User: This site poses a mixed chemical problem. An exposed tryptophan, with a leucine and a histidine close by, offers a greasy surface, but aspartates and a serine sit right beside it. A binder has to cover the first without leaving the second unsatisfied. The target is methylmalonyl-CoA mutase from Bacteria, possibly one domain of it, and the binder is a nanobody. Residues are numbered straight along each chain.

Target sequence: MEKTRVFIGLLGTDQHELGAVAVSRILRDAGFEVVYGGRFNIPEGIVKTAVEEDVDVIGLSCHSWEYLHYAPRLLELLKERNLKIPVMVGGSVITPGDTRDLRSMGVAAAFGPSATPEEIVGAIHRIAKKARSHKD
Starting nanobody: QVQLQESGGGLVQAGGSLRLSCAASGSTSSINIMGWYRQAPGKEREFVAGIRKDGTIRYADSVKGRFTISRDNDTVYLQMNSLKPEDTAVYYCAAYINLGDTPGSAKIYWGQGTQVTVSS

Predicted starting complex, target first:
Amino acid sequence: MEKTRVFIGLLGTDQHELGAVAVSRILRDAGFEVVYGGRFNIPEGIVKTAVEEDVDVIGLSCHSWEYLHYAPRLLELLKERNLKIPVMVGGSVITPGDTRDLRSMGVAAAFGPSATPEEIVGAIHRIAKKARSHKD
Amino acid sequence: QVQLQESGGGLVQAGGSLRLSCAASGSTSSINIMGWYRQAPGKEREFVAGIRKDGTIRYADSVKGRFTISRDNDTVYLQMNSLKPEDTAVYYCAAYINLGDTPGSAKIYWGQGTQVTVSS
Repeated sequence: MEKTRVFIGLLGTDQHELGAVAVSRILRDAGFEVVYGGRFNIPEGIVKTAVEEDVDVIGLSCHSWEYLHYAPRLLELLKERNLKIPVMVGGSVITPGDTRDLRSMGVAAAFGPSATPEEIVGAIHRIAKKARSHKD
Repeated sequence: QVQLQESGGGLVQAGGSLRLSCAASGSTSSINIMGWYRQAPGKEREFVAGIRKDGTIRYADSVKGRFTISRDNDTVYLQMNSLKPEDTAVYYCAAYINLGDTPGSAKIYWGQGTQVTVSS
């Protein structure tokens, strides 16, 4: 039985860890394997960990507009290395406008403060399944 | 295409103030967010302050209460008060444009950077 492996970490210089820890617990309880990256995750380190740990989905917690800088760089690095690992972003600053911006960059899903545990779990299942089915 | 012209950097003693300006030109009606990032030697570029078209303002925790961002049309300003040596960095104006729902259509434009040096 192969569990879907999800990286969870705070993007850039973000230090608001409580949400990421809570999401990690939710995902573990739902049967995911979580690689917890903690604070200070920059694109190069995220990609290195994703390769080393055979990560299926990258989940990032972000509470500032640092994602305007770091998300495009992360997606570019993944593309350059031909890594088809979907990226998701969540955090208290994620409004419908932020969701549109993130999706325009190529982020697979974005979650604001009103997202429920069930919504997050369901989205990761769907995104991980879709990514595997389109590998060809 | 968007061009960003920065001004207002310089040398100031700790506790002092500076005001940065950034004027955007070109296809400016598509700019969604304008703001400031900074990068000190040997450090990663970090968000400082930003203002969205709808008026939403966000600050990094390290500058909250000391820096004030404002926008007048296509010019954004950063008033920096109570400056500390830790604020020493190159400050970059940024403009984020979302051209639609197509992945990869969003762009961030950067100014050339303006040096801010805070002496102790």

How does the starting design sit on this surface, and how far can the answers be trusted?

Expert: Every structure and every ranking here comes from computation; nothing has been measured, so whether any of these designs binds is unknown. In the starting model, the binder's CDR2 arginines, Arg52 and Arg58, lie against the target's Trp65 and form salt bridges with its aspartates. Ile33 in CDR1 covers Trp65 and Leu68, and Asn32 hydrogen-bonds to Asp101. CDR3 lies over Leu68, Asp101 and Ser104, while framework residues such as Tyr37 and Phe47 border the tryptophan and His69.

User: Trial 1 makes two CDR3 substitutions, tyrosine 96 to leucine and alanine 106 to serine. What is at stake?

Expert: Tyr96 lies against the target's Leu68, Asp101 and Met105, and its side chain hydrogen-bonds to the backbone of Asp101. Ala106 rests on the target's Ser104. The pair ranks better than the start, so both substitutions are carried forward. Leu96 keeps the same three neighbors without the hydrogen bond, and Ser106 adds one to the target's Ser104. A polar side chain plausibly suits that serine, but the trial cannot divide the credit.

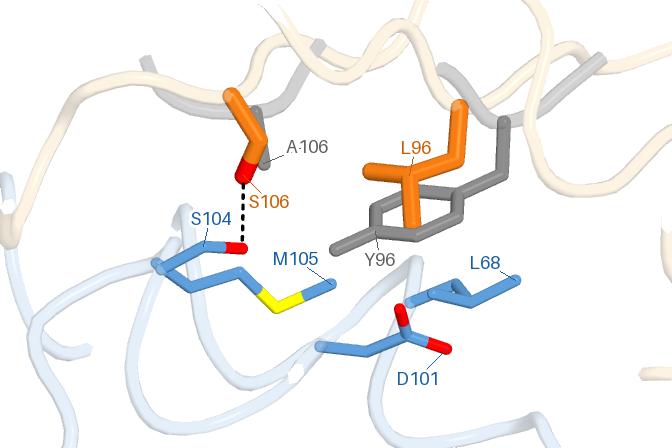
Tyrosine 96 to leucine and alanine 106 to serine, near the target's Leu68, Asp101, Ser104 and Met105; the old side chains are gray, the new ones orange and the target's residues blue. Dashes in these pictures mark polar contacts in a single prediction; some don't hold up in repeat predictions, and the text doesn't count them.

User: Trial 2 turns to CDR2, with glycine 50 to serine and arginine 58 to tyrosine. Does tyrosine suit a place beside a tryptophan?

Expert: Arg58 does more than cover Trp65: its side chain also hydrogen-bonds to the backbone of the target's Val93 and forms a salt bridge with Asp98. Gly50 makes only slight contact with Trp65. The double variant scores far below the current lead, which stays unchanged, and the model finds no reliable placement for either new residue. Tyrosine cannot replace arginine's positive charge beside Asp98, a possible reason, though the serine may share the blame.

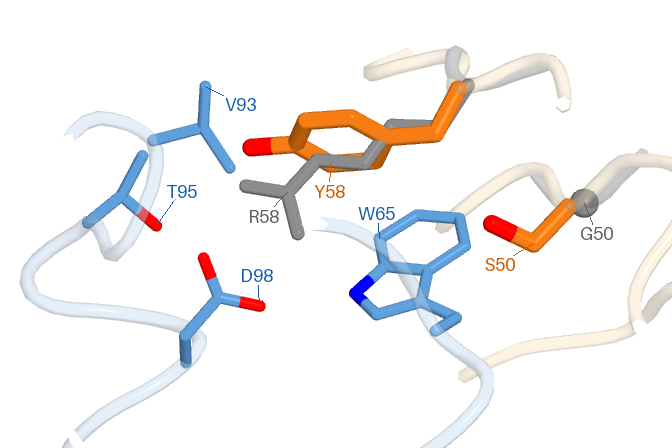
Arginine 58 to tyrosine and glycine 50 to serine, laid onto the earlier design's pose, with the target's Trp65, Val93, Thr95 and Asp98.

User: Trial 3 is a small CDR2 substitution, isoleucine 51 to valine. Does losing one carbon matter?

Expert: Ile51 only grazes the target's Trp65. In silico the variant performs about the same as the current lead, and isoleucine is kept. Val51 grazes the tryptophan just as lightly, so trading one greasy side chain for a slightly smaller one probably changes little here.

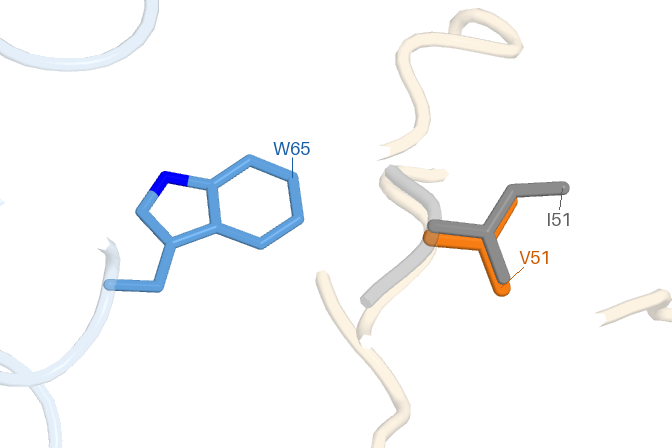
Isoleucine 51 to valine, beside the target's Trp65.

User: Trial 4 changes arginine 52 to histidine, also in CDR2. Could histidine do the same job?

Expert: Arg52 lies over the target's Trp65 and Gly97 and forms salt bridges with Asp98 and Asp101. With histidine there, the modelled interface deteriorates badly, and the lead keeps its arginine. No trustworthy pose emerges for His52. Histidine is largely uncharged near neutral pH, so it probably answers the two aspartates poorly.

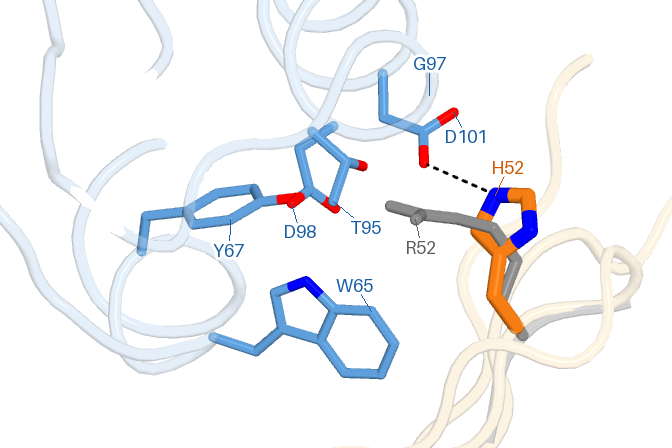
Arginine 52 to histidine, with the target's Trp65, Tyr67, Thr95, Gly97, Asp98 and Asp101.

User: Trial 5 tries arginine 52 to tyrosine. It offers a large ring for the tryptophan, so is that enough?

Expert: The residue being replaced still has both roles, contact with Trp65 and Gly97 and salt bridges to the target's Asp98 and Asp101. Tyrosine underperforms the current lead by a wide margin, so the arginine stays. Its position cannot be modelled with confidence. An aromatic ring could in principle suit Trp65, but it brings no positive charge for the acids, which is the likelier problem.

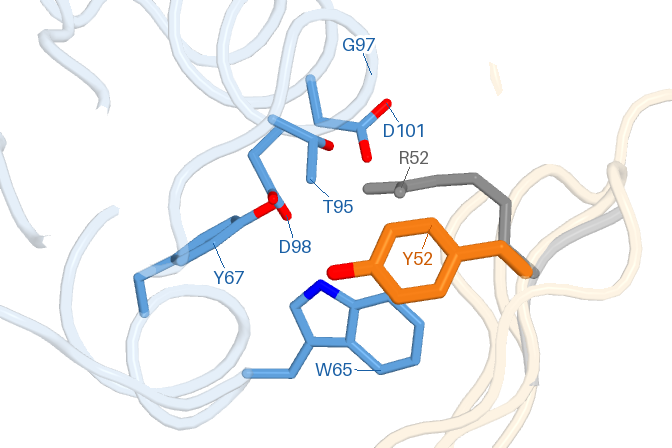
Arginine 52 to tyrosine, laid onto the earlier design's pose, with the target's Trp65, Tyr67, Thr95, Gly97, Asp98 and Asp101.

User: Trial 6 pairs two CDR3 substitutions, leucine 96 to glycine and glycine 104 to phenylalanine. What do they disturb?

Expert: Leu96 covers the target's Leu68, Asp101 and Met105. The binder's Gly104 pairs backbone to backbone with the target's Ser104. Together the substitutions rank far worse, and neither is adopted. Neither new residue gets a dependable position. Glycine removes the greasy side chain at 96, while phenylalanine adds bulk at 104; either could do harm, and the trial doesn't separate them.

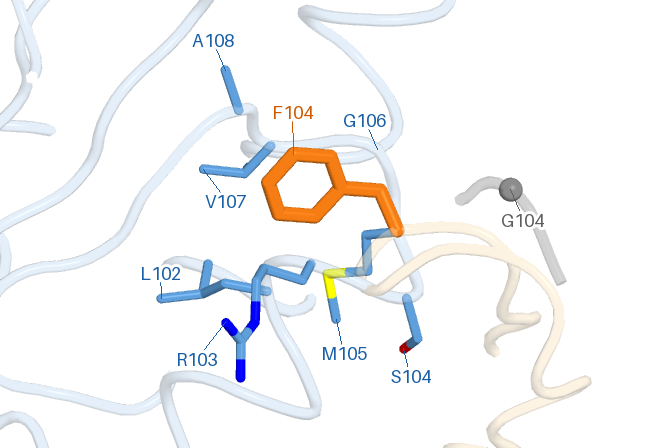
Glycine 104 to phenylalanine, laid onto the earlier design's pose, with the target's Leu102, Arg103, Ser104, Met105, Gly106, Val107 and Ala108.

User: Trial 7 changes glycine 50 to glutamine in CDR2, this time alone. Is there room for a long polar side chain?

Expert: Gly50 has only slight contact with the target's Trp65. The glutamine variant scores far below the current lead, so glycine remains. The model gives Gln50 no reliable placement. Glutamine is much larger than glycine and polar, so crowding near the tryptophan is a reasonable inference, though the contacts do not prove it.

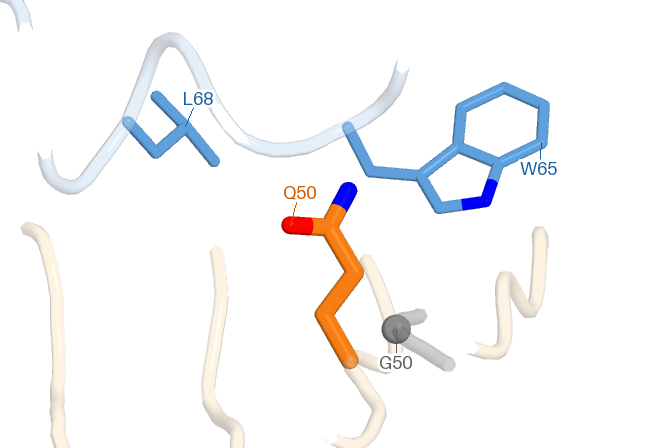
Glycine 50 to glutamine, with the target's Trp65 and Leu68.

User: Trial 8 goes back to CDR3 with glycine 100 to lysine and serine 105 to aspartate. Do the added charges help?

Expert: Gly100 just reaches the target's Ser104, and the binder's Ser105 forms a backbone-to-backbone hydrogen bond with that same serine. The pair ranks far worse than the current lead, and both original residues stay. Neither Lys100 nor Asp105 is placed with confidence. The aspartate adds negative charge to a region that already holds the target's Asp101, which may count against it, but the lysine could equally be at fault.

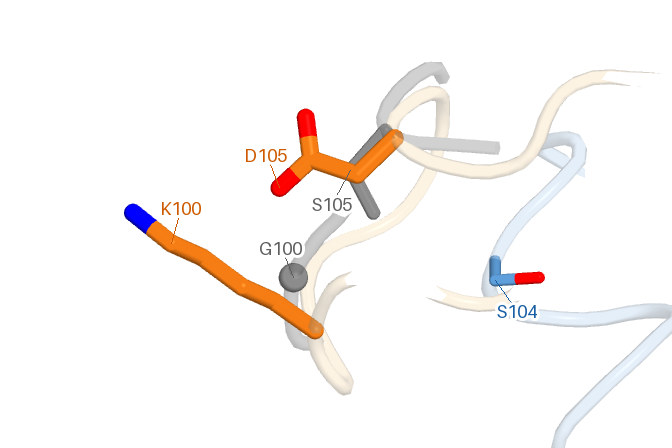
Serine 105 to aspartate and glycine 100 to lysine, near the target's Ser104.

User: Trial 9 makes two conservative CDR3 substitutions, threonine 102 to serine and isoleucine 108 to valine. What do those residues touch?

Expert: Thr102 brushes the target's Ser104, and Ile108 covers Leu68. The modelled interface improves, and both substitutions join the current lead. Yet the listed contacts stay the same in kind: Ser102 still brushes Ser104, and Val108 still covers Leu68. They don't explain the gain, nor do they show which substitution brings it.

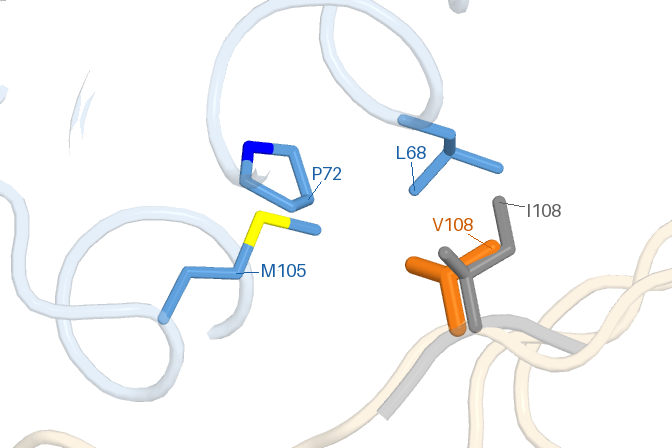
Isoleucine 108 to valine, with the target's Leu68, Pro72 and Met105.

User: Trial 10 strips position 52 down, arginine to glycine. Can the site do without a side chain there?

Expert: In the current lead, Arg52 still touches Trp65 and Gly97 and bridges to the target's Asp98 and Asp101. Without that side chain the design underperforms severely in silico, and arginine is retained. Gly52 has no dependable pose. Glycine offers neither charge for the acids nor surface for the tryptophan, which fits the drop.

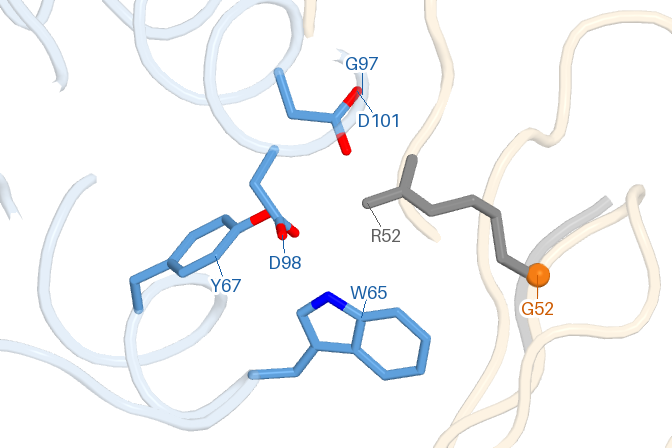
Arginine 52 to glycine, laid onto the earlier design's pose, with the target's Trp65, Tyr67, Gly97, Asp98 and Asp101.

User: Trial 11 puts tyrosine back at position 96 in place of leucine, and changes serine 105 to arginine. Does the old tyrosine regain its contacts?

Expert: The residues replaced are Leu96, which covers the target's Leu68, Asp101 and Met105, and Ser105, with its backbone pairing to Ser104. The variant ranks far worse, so neither substitution is kept. Tyr96 does regain its hydrogen bond to the backbone of Asp101, and adds one to the target's Ser104. Arg105, however, only skims Ser104 and loses the backbone pairing, while the binder's Glu44 loses a salt bridge with the target's Arg73. Those losses may outweigh the gains, but the trial leaves the cause shared.

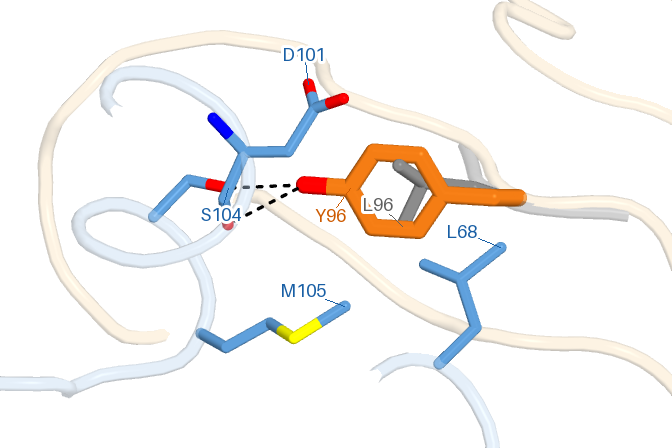
Leucine 96 to tyrosine, with the target's Leu68, Asp101, Ser104 and Met105.

User: Trial 12 is a single CDR2 substitution, threonine 56 to leucine. What would a greasier side chain meet there?

Expert: Thr56 lies near the target's Trp65 but hardly engages it in the current lead. The leucine variant outperforms that lead in silico and replaces it. Leu56 now rests firmly against Trp65, a sensible match of nonpolar surfaces. There are trade-offs: Arg52 gains a hydrogen bond to Thr95 and keeps its bridge to Asp98, but loses the one to Asp101 and its contact with Gly97. Leu96 also loses touch with Met105.

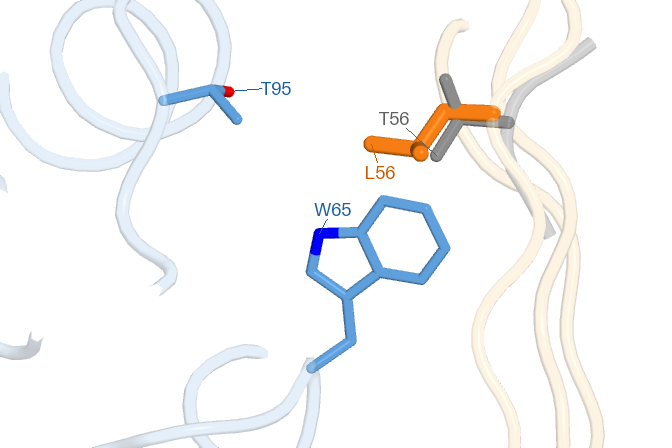
Threonine 56 to leucine, with the target's Trp65 and Thr95.

User: Trial 13 combines leucine 96 to tyrosine with proline 103 to threonine, both in CDR3. What does the proline do?

Expert: Pro103 makes slight contact with the target's Arg103, Ser104 and Gly106, while Leu96 covers Leu68 and Asp101. The pair scores far below the current lead, which keeps both of its residues. Neither Tyr96 nor Thr103 receives a reliable position. With two changes at once and no trusted contacts, this result has no clear explanation.

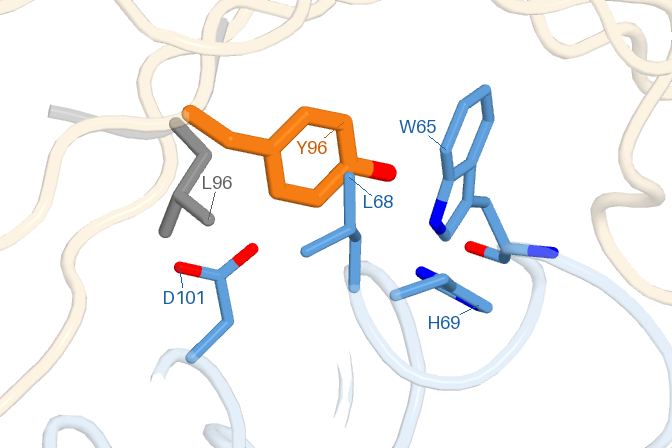
Leucine 96 to tyrosine, laid onto the earlier design's pose, with the target's Trp65, Leu68, His69 and Asp101.

User: Trial 14 joins asparagine 32 to phenylalanine, in CDR1, with glycine 104 to glutamate, in CDR3. What are the originals doing?

Expert: Asn32 hydrogen-bonds to the target's Asp101, and the binder's Gly104 pairs through its backbone with the target's Ser104. With both replaced, the modelled interface deteriorates sharply, and the lead stands. No confident placement exists for either newcomer. Phenylalanine's side chain cannot hydrogen-bond to Asp101, which may contribute, but the bulky, negative glutamate is an equally open suspect.

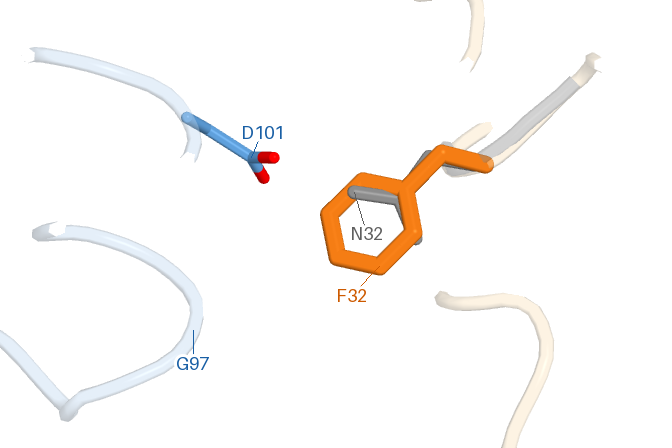
Asparagine 32 to phenylalanine, laid onto the earlier design's pose, with the target's Gly97 and Asp101.

User: Trial 15 tests serine 106 alone, changing it to valine. How much does its polarity matter?

Expert: The binder's Ser106 is busy: its side chain hydrogen-bonds to the target's Ser104 and to the backbone of Ser104 and Met105, and its own backbone pairs with Ser104. Valine ranks far worse, so serine stays. Val106 keeps the backbone pairing and touches Asp101, Ser104 and Met105, but its nonpolar side chain cannot make the hydrogen bonds, the likely reason for the drop. Val108 also loses its contact with Leu68, although Arg45 gains a backbone hydrogen bond to the target's Tyr70.

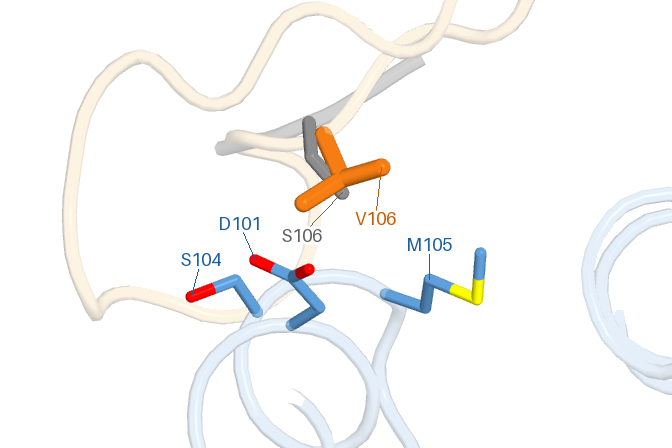
Serine 106 to valine, with the target's Asp101, Ser104 and Met105.

User: Trial 16 changes leucine 96 to tyrosine with nothing else altered. Does that settle the question at this position?

Expert: It isolates it, at least within the current lead, where Leu96 covers the target's Leu68 and Asp101. Tyrosine alone underperforms by a large margin, and leucine is kept. The model offers no trustworthy pose for Tyr96. Its greater size and polarity may fit this version of the loop poorly, but the contacts don't show why, especially as the starting design holds a tyrosine here.

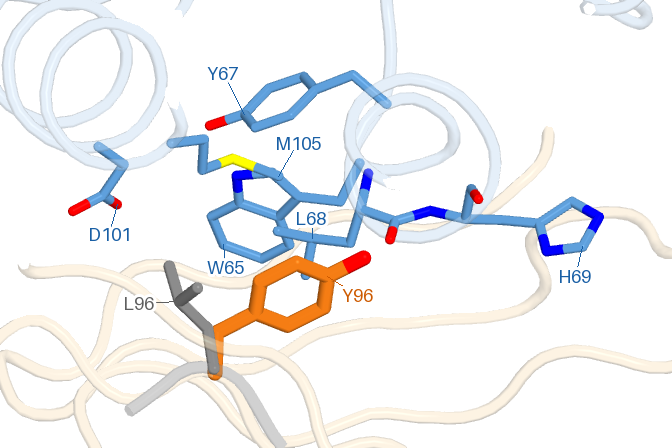
Leucine 96 to tyrosine, laid onto the earlier design's pose, with the target's Trp65, Tyr67, Leu68, His69, Asp101 and Met105.

User: Trial 17 sets leucine 96 to serine and serine 105 to aspartate. Would a small polar residue do better at 96?

Expert: Leu96 supplies greasy contact to the target's Leu68 and also touches Asp101; Ser105 contributes its backbone bond to Ser104. The double variant ranks far worse than the current lead, and neither change is taken up. Both new residues lack a dependable pose. Serine gives Leu68 little nonpolar surface, a plausible weakness, though the aspartate may be responsible too.

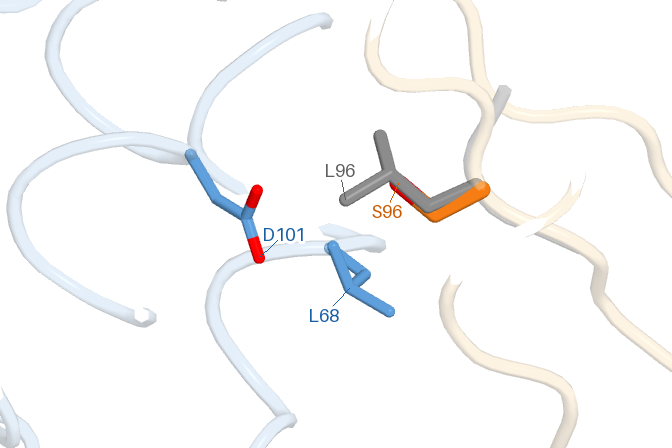
Leucine 96 to serine, laid onto the earlier design's pose, with the target's Leu68 and Asp101.

User: Which design stands at the end, and how does it compare with the start?

Expert: The overall best is the lead from trial 12. It carries leucine 96, serine 106, serine 102, valine 108 and leucine 56, ranks far better than the starting design, and has a confidently predicted interface.

Final nanobody: QVQLQESGGGLVQAGGSLRLSCAASGSTSSINIMGWYRQAPGKEREFVAGIRKDGLIRYADSVKGRFTISRDNDTVYLQMNSLKPEDTAVYYCAALINLGDSPGSSKVYWGQGTQVTVSS

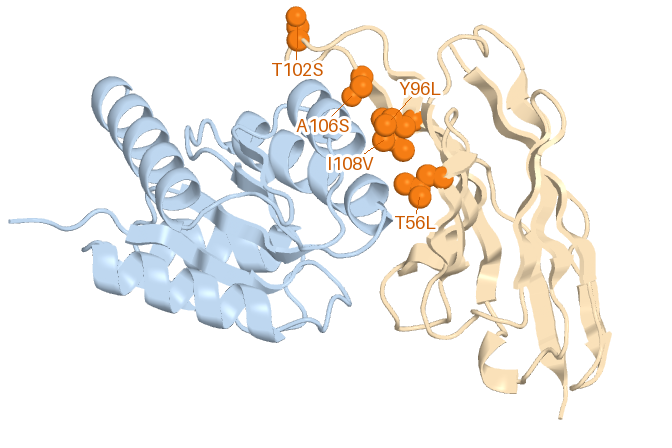
The whole final complex, with the target in pale blue, the binder in pale orange and the side chains that differ from the start as orange spheres.

User: So what does this target want from a binder?

Expert: The predictions favor positive charge beside the acids and greasy cover over Trp65 and Leu68. Position 52 is the clearest case: arginine is preferred to histidine, tyrosine and glycine, each tried alone. Arg58 appears to play a similar part by Asp98, but its only replacement came with a change at glycine 50. Glycine 50 itself is best left alone, since glutamine there fares far worse.

Position 56 favors leucine over threonine, against Trp65. Position 96 favors leucine: tyrosine fails alone in the later lead, while glycine and serine fail only in company. Position 108 needs a nonpolar side chain to cover Leu68; valine arrived there with another change, so its edge over isoleucine is unproven. At 51, isoleucine and valine are interchangeable.

Facing the target's Ser104, position 106 wants a small polar side chain; serine clearly beats valine, though its advantage over alanine was never isolated. The backbone pairing by Gly104 and Ser105 looks worth protecting. Bulk or charge there appears only in failing combinations, so avoiding it is prudent rather than proven. The same caution covers Asn32, which hydrogen-bonds to Asp101.